The target is a histidine kinase from Helcococcus.

Target sequence: MGILFNKNEEVRTAVKNNFSTDKDYLIVSKYNSTSKSLLKMLISNLWGIYSSSRTFILYFNVDGIYIKEISTSMKSKFNYHSWSDIKNFKSDDKGNKAIISFNYLQKEHSYEVPFDNTKYLKDNKKRYYELNEKDFYM

Starting minibinder: NIKNMNPFQLIYLGYVKQALAFIKAMSPEQFDNWLKDFKAAAKEPGIPPEDARGFAEFLSEALKLATDDETKEQIKKIMAFLAQ

Co-folded model of the target and the binder:
Amino acid sequence: MGILFNKNEEVRTAVKNNFSTDKDYLIVSKYNSTSKSLLKMLISNLWGIYSSSRTFILYFNVDGIYIKEISTSMKSKFNYHSWSDIKNFKSDDKGNKAIISFNYLQKEHSYEVPFDNTKYLKDNKKRYYELNEKDFYM
Amino acid sequence: NIKNMNPFQLIYLGYVKQALAFIKAMSPEQFDNWLKDFKAAAKEPGIPPEDARGFAEFLSEALKLATDDETKEQIKKIMAFLAQ
């Protein structure tokens, strides 16, 4: 799990500019599922380092999930993932974090939602529970 | 340019440096064995194409920071495999 910085308005602004709201998004890091354990074990130091470096915005609405990788640039685009192409969506609340997983066109997606109470992510937990109450618009 | 980087880019750069340190720490024999195992794992169970592209981009940032020829060659070998 990487540490996420949430002390600037860049993420909130990106969501507002693309979707006209500052709600219904999560700042997450890539989570490698245990189903790929052999791959993780064989390359865990290097691949694990790469995987931990990746930070995303997940934005949820009635149409699906919009995903933007922000670790390399805030100028990357949101990529649309329709609910009709998403299977096995699961949200697992661990108390100090949540794991969101699903299959998009048979490709596994797994993300960690940190519930860190520091200033950089303090609203992530609130947004998660608000989304979970709505079943993530599914 | 580091002075214009947002916090998420700084975290990413830190991981790039960790990856460079990991590669540099391997002997040539350890690297060859690691690369052989990585190639096998990339074929079965496999690496999604978008993750392979992202990994290659990540490694290209490490290449920019590498200072010795052996480490540069090792990074290039991984990237060449990912480009196939």

Every structure here is model-generated, and every effect on binding is predicted from those structures rather than measured.

## Mutant 1

Problem: With the starting design as the baseline, what does F58->I do in the binder's third helix?

Solution: Computed binding goes down sharply. F58 rests against target I49 and Y50, whereas the mutant has no reliable bound pose. Isoleucine is also hydrophobic, so the ring's reach or flat shape probably matters.

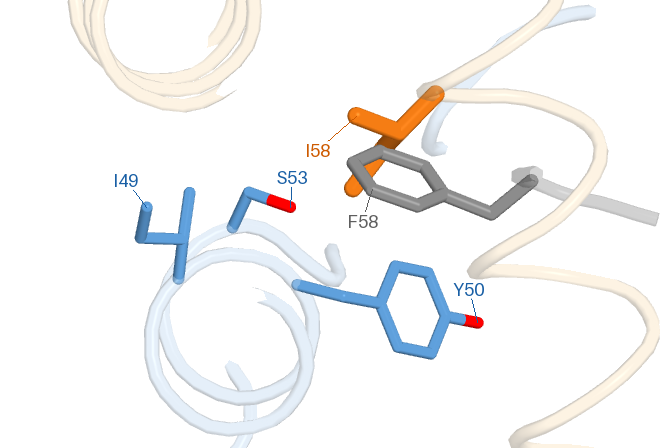
F58->I near target I49, Y50 and S53, with the old side chain gray, the new one orange and target residues blue. Here and below, any dashes link polar atoms that lie close in one sampled model; the text goes by what most predictions agree on, which may be fewer bonds.

## Mutant 2

Problem: How does F38->M in helix 2 fare alongside D51->L and F55->Y in helix 3?

Solution: The trio underperforms badly in silico and cannot be placed with confidence. In the baseline, F38 meets target I43, D51 forms a salt bridge with target R54, and F55 nestles against target L46, W47 and Y50. Leucine cannot keep that bridge, though any of the three substitutions could be responsible.

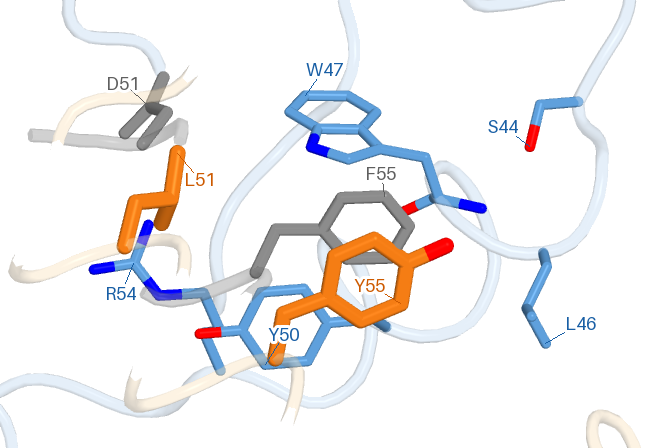
F55->Y and D51->L beside target L46, W47, Y50 and R54.

## Mutant 3

Problem: What happens when E57->N removes a negative charge from helix 3?

Solution: Computed binding goes up, and this becomes the baseline. Neither side chain touches the target consistently, so the contacts do not explain the gain.

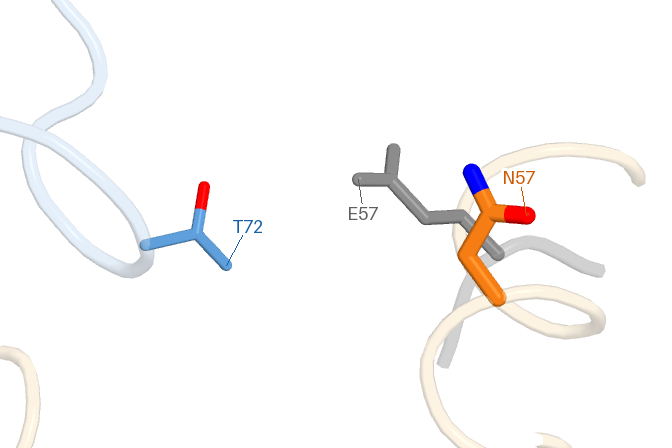
E57->N shown with target T72.

## Mutant 4

Problem: What comes of pairing P7->K in helix 1 with D37->W in helix 2?

Solution: The pair is predicted to be harmful. D37 only grazes target I43, while tryptophan lies against target L39 and L42. However, the new lysine gives up proline's contact with target Y120 and merely brushes the target's own K7. Binder F8 and I11 also lose Y120, and binder Q9 loses its hydrogen bond to the target's T72 backbone. Those losses may outweigh the added packing.

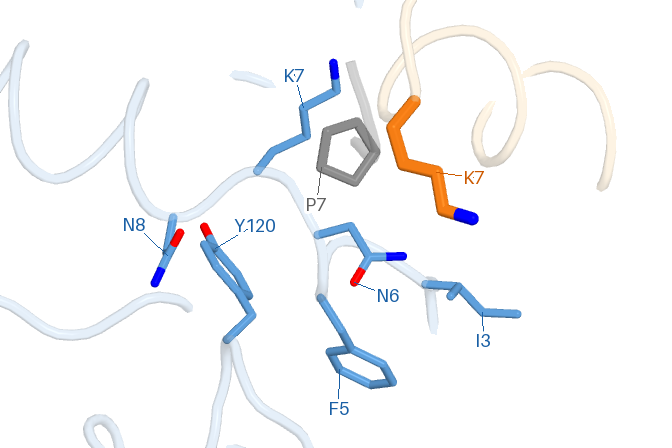
Binder P7->K near target F5, K7 and Y120.

## Mutant 5

Problem: Does adding a positive charge to helix 1 with Q18->K matter?

Solution: Computed binding holds about level, and the baseline keeps Q18. Both residues lean on target I49, presumably through the hydrocarbon stretch they share.

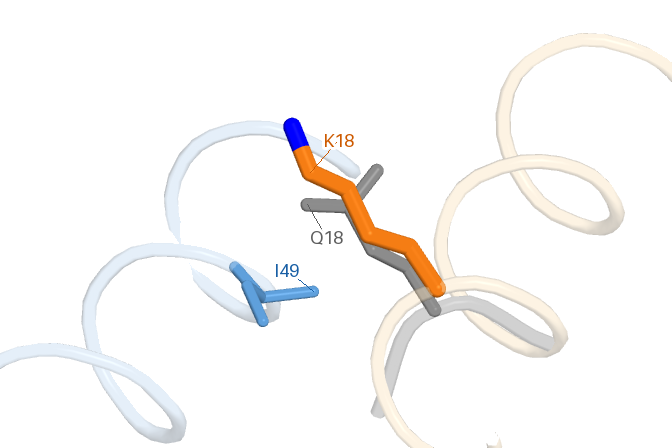
Q18->K next to target I49.

## Mutant 6

Problem: How does the design respond to a new ring in helix 3, G54->F?

Solution: It underperforms in silico. Glycine scarcely reaches target Y50, while phenylalanine presses on both Y50 and R54. Meanwhile binder F58 loses target I49, which suggests the added bulk disturbs existing packing.

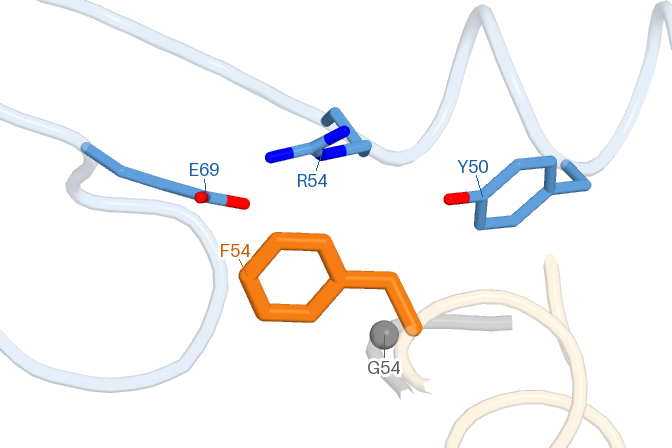
G54->F with target Y50, R54 and E69.

## Mutant 7

Problem: What about F8->M and Y12->L in helix 1, plus E44->M in a loop?

Solution: Computed binding drops. F8 sits among target V11, I27, T55, I70 and Y120; methionine keeps only T55 and I70 of these and adds K7. Y12 spans target S53, S71 and T72, but leucine reaches just T72. Binder Q9's hydrogen bond and F58's contact with target I49 also disappear. Position 44 has no lasting contact either way, making the lost rings the likelier cause.

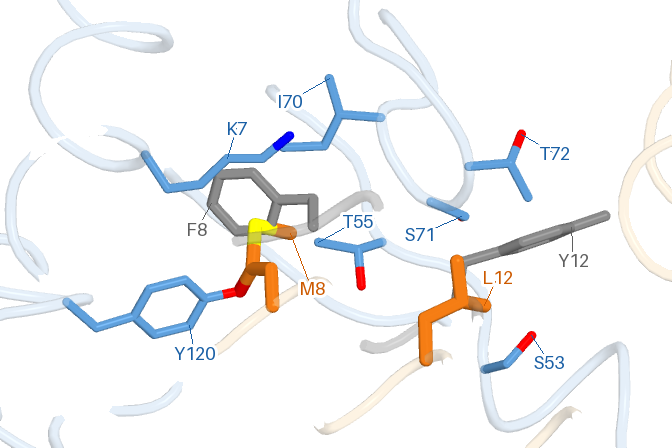
F8->M and Y12->L among target S53, T55, I70, T72 and Y120.

## Mutant 8

Problem: What do P48->D, in the loop before helix 3, and F55->M, within that helix, do together?

Solution: They outperform the baseline in silico, and both are carried forward. Where proline had no stable contact, D48 forms a salt bridge with target K107, replacing the one from binder E50. M55 still meets target L46, W47 and Y50, though without F55's backbone hydrogen bond to Y50. Target L46 trades binder I23 for L59. The new charge pair is a plausible source of the gain, but it is never tested alone.

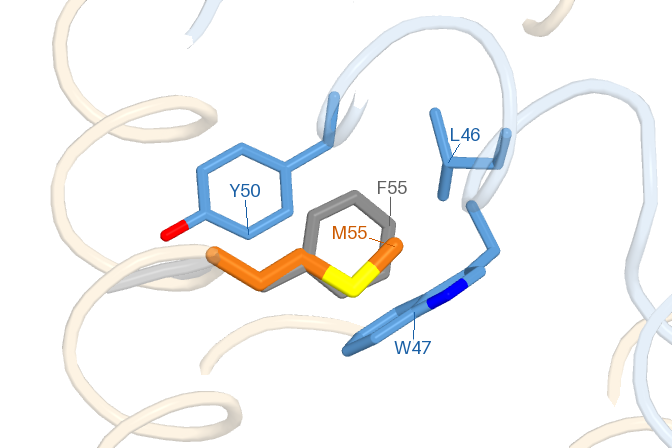
F55->M against target L46, W47 and Y50.

## Mutant 9

Problem: What follows from A19->Y in helix 1 and F38->H in helix 2?

Solution: These are predicted to be very harmful, leaving no dependable pose. A19 lightly touches target L46 and I49, and F38 lies on target I43. Tyrosine may crowd the first site, or histidine may be too polar for the second.

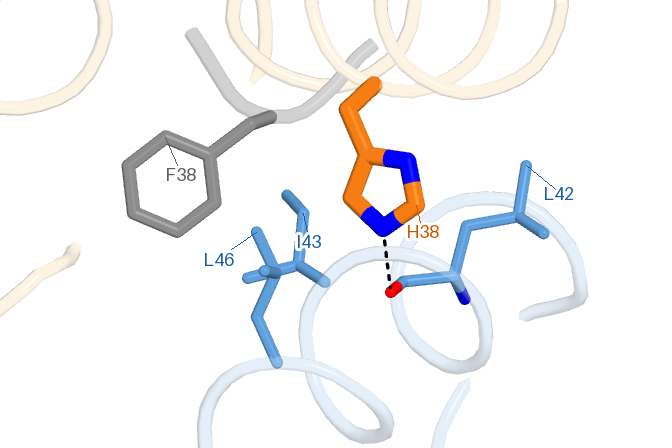
F38->H near target L42, I43 and L46.

## Mutant 10

Problem: How do P7->D and Y12->L in helix 1 combine with F38->L in helix 2?

Solution: Computed binding goes down. Position 7 moves from target Y120 to K7, and its new negative charge lies near target E10, where repulsion is likely. L12 only skims the target S53, S71 and T72 that tyrosine covered. Binder F8 exchanges target I27, T55 and Y120 for K7 and M74. Since L38 keeps target I43 and adds L42, the trouble seems to lie in helix 1.

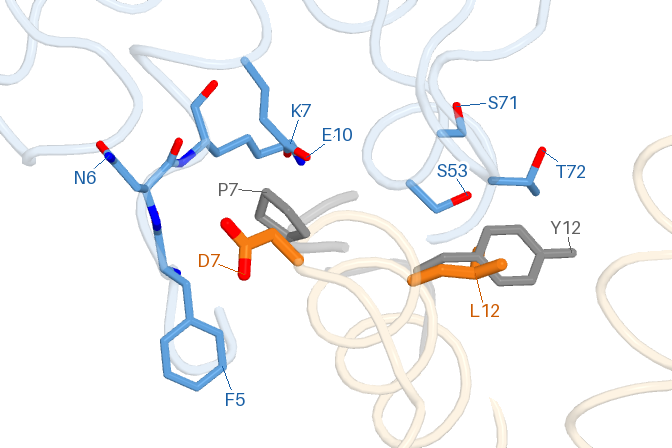
P7->D and Y12->L near target K7, E10, S53, S71 and T72, with the old binder laid onto the new pose.

## Mutant 11

Problem: What is the effect of A19->N, A41->S and M55->L, in helices 1, 2 and 3 respectively?

Solution: The mutant underperforms in silico. N19 presses more closely than alanine on target L46 and I49, while S41 keeps target I43 and swaps L42 for L39. L55 retains methionine's partners. Binder F22 loses target L46 as F38 gains it, along with target W47. Setting polar groups against a greasy surface may be the cost.

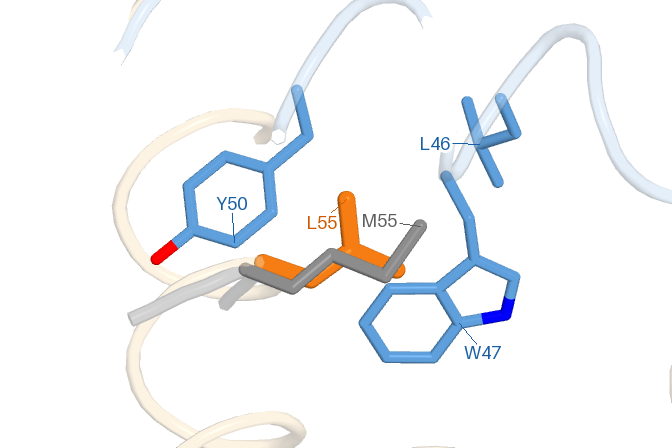
M55->L beside target L46, W47 and Y50.

## Mutant 12

Problem: Where do Y15->T and A19->L in helix 1, with D51->L in helix 3, take the design?

Solution: Computed binding plunges, and no trustworthy pose emerges. Threonine may be too short to cover target I49, S52 and S53 as Y15 does. L19 adds bulk near target L46, and L51 cannot pair with target R54. Their effects cannot be separated here.

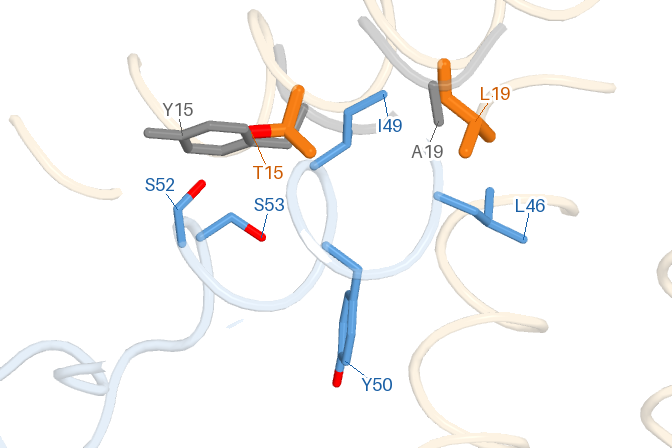
Y15->T and A19->L with target L46, I49, S52 and S53.

## Mutant 13

Problem: What if Q9->Y in helix 1 joins D51->I and M55->R in helix 3?

Solution: The combination is predicted to be strongly harmful. The binder changes position, with F8 and I11 leaving target Y120 and F22 leaving target L46. Y9 touches target T72 without glutamine's hydrogen bond, and I51 loses both the salt bridge to target R54 and the packing on W47. R55 keeps target W47 and Y50 but not L46, and its charge probably suits this hydrophobic patch poorly.

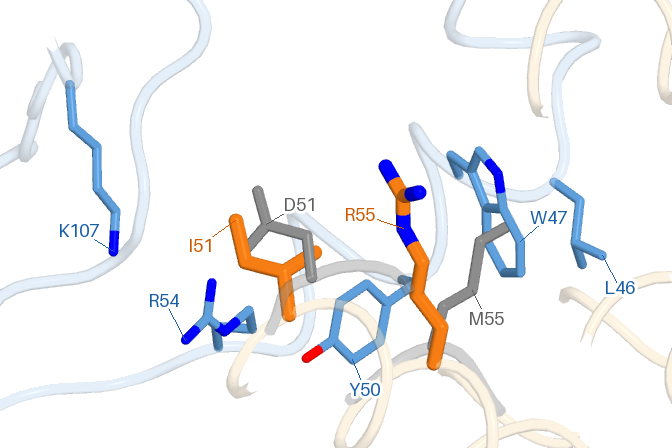
M55->R and D51->I near target L46, W47, Y50 and R54.

## Mutant 14

Problem: How do Q18->L and A19->R in helix 1 fare with F38->Y in helix 2?

Solution: They underperform severely in silico, and the binder's placement is uncertain. In the baseline, Q18 and A19 face target I49, and F38 faces target I43. A long, charged arginine in alanine's small space is a natural suspect, though tyrosine's hydroxyl could also contribute.

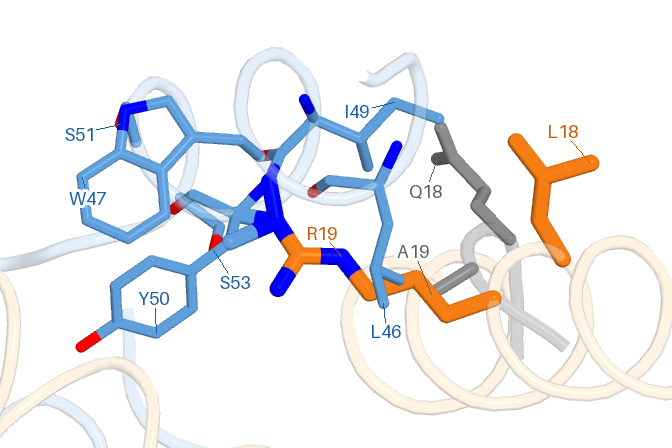
A19->R and Q18->L alongside target L46, I49 and Y50.

## Mutant 15

Problem: What results from three smaller side chains, Q9->N and Y12->S in helix 1 and F58->I in helix 3?

Solution: Computed binding falls steeply. In an altered pose, N9 lacks the hydrogen bond to target T72, and S12 only grazes target S71. I58 holds target Y50 but lets go of I49 and S53, while binder F8 slips off target V11 and I27. F58->I was very damaging alone in mutant 1, so it may explain much of this.

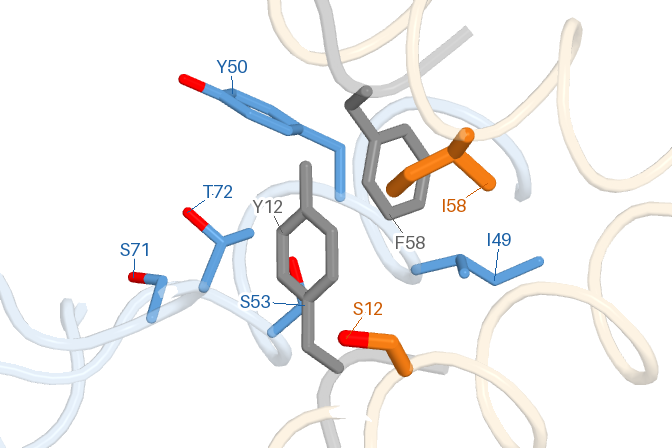
F58->I and Y12->S with target I49, Y50, S53, S71 and T72.

## Mutant 16

Problem: What happens with Y12->R and Y15->K in helix 1, plus M55->F in helix 3?

Solution: The set is predicted to be helpful and becomes the baseline. R12 keeps target S71 and T72, though not S53. K15 preserves tyrosine's contacts with target I49, S52 and S53 and adds a hydrogen bond to S52. F55 restores the backbone hydrogen bond to target Y50, and binder I23 replaces L59 on target L46. Long side chains with polar tips plausibly suit this serine- and threonine-rich surface, but no single substitution can take the credit.

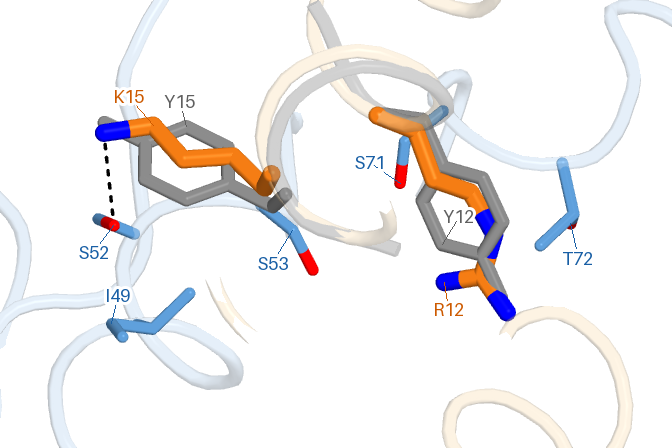
Y15->K and Y12->R against target I49, S52, S53, S71 and T72.

## Mutant 17

Problem: What does P45->L do in the loop after helix 2?

Solution: It is predicted to be harmless but brings no clear gain, so P45 stays. Proline touches target S37, while leucine finds no regular partner, suggesting that this contact contributes little.

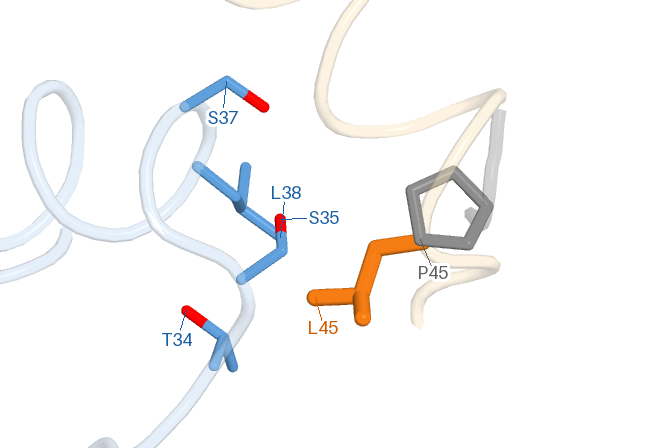
P45->L near target T34, S35, S37 and L38.

## Mutant 18

Problem: How does a larger side chain in helix 4, I78->W, affect the design?

Solution: Computed binding is essentially unchanged, and the baseline stands. I78 just brushes target L46, whereas W78 settles on target I43, as binder W34 now does too. Extra contact does not necessarily improve the prediction.

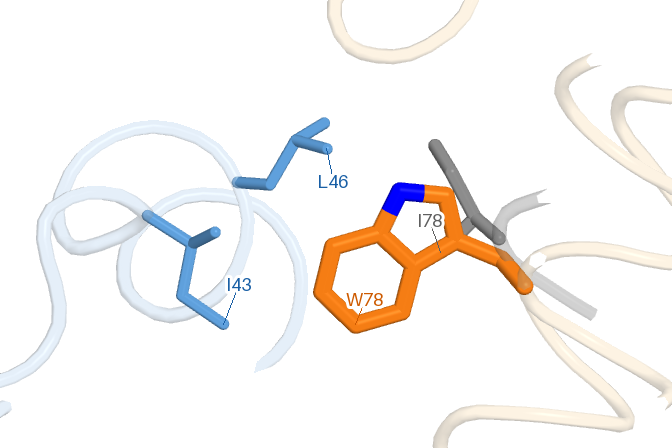
I78->W beside target I43 and L46.

## Mutant 19

Problem: What comes of I23->V in helix 1, E44->D in a loop and F55->L in helix 3?

Solution: The mutant roughly ties the baseline in silico and is not kept. V23 loses isoleucine's contact with target L46, position 44 still has no steady partner, and binder K15 loses target I49. L55 lacks the backbone hydrogen bond but still covers target L46, W47 and Y50, which may be enough.

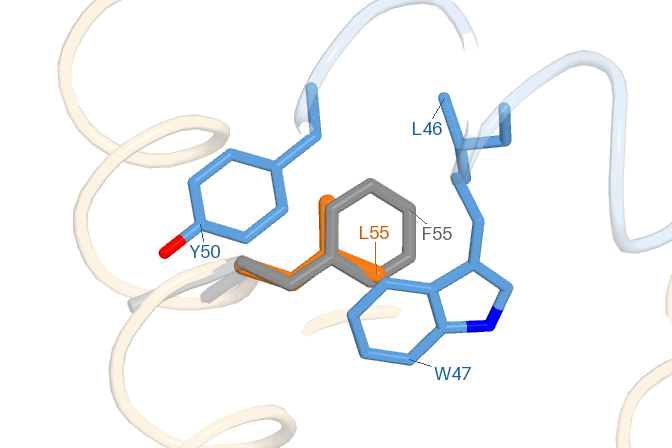
F55->L with target L46, W47 and Y50.

## What this target wants

The best design is mutant 16, which far outperforms the start in silico. It carries Y12->R, Y15->K, P48->D and E57->N, with position 55 back at phenylalanine.

Final sequence: NIKNMNPFQLIRLGKVKQALAFIKAMSPEQFDNWLKDFKAAAKEPGIDPEDARGFANFLSEALKLATDDETKEQIKKIMAFLAQ

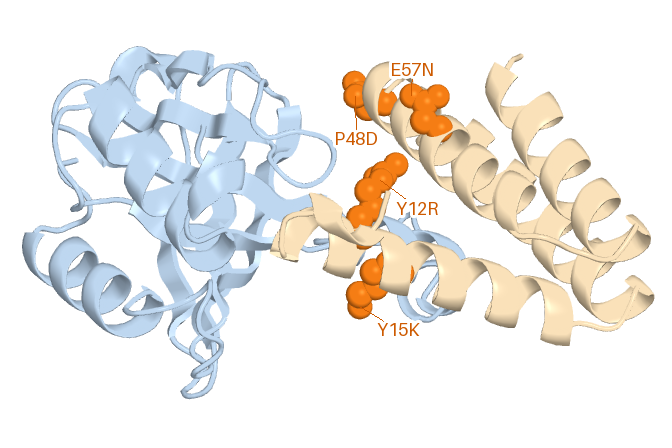
The final complex, with the target pale blue, the binder pale orange and side chains that differ from the start as orange spheres.

The predictions favor hydrophobic cover over target L46, W47, I49 and Y50, supplied by binder F22, W34, I47, F55 and F58. The case for a ring is clearest at F58. Position 55 appears more flexible, accepting phenylalanine, methionine or leucine in suitable combinations.

Along binder helix 1, they favor P7 against target Y120, an aromatic F8 among target V11, I27 and I70, and Q9 hydrogen bonding to the target's T72 backbone. Positions 12 and 15 do best with long, polar-tipped side chains. Acidic residues at binder 48, 50 and 51 complement target K107 and R54, and asparagine beats glutamate at binder 57 for reasons the contacts leave open.

The predictions argue against isoleucine at binder 58 and a bulky ring at 54. Every mutant that enlarges A19, shortens Y12, or replaces P7, F38 or D51 also has lower computed binding, although those warnings all come from combined substitutions.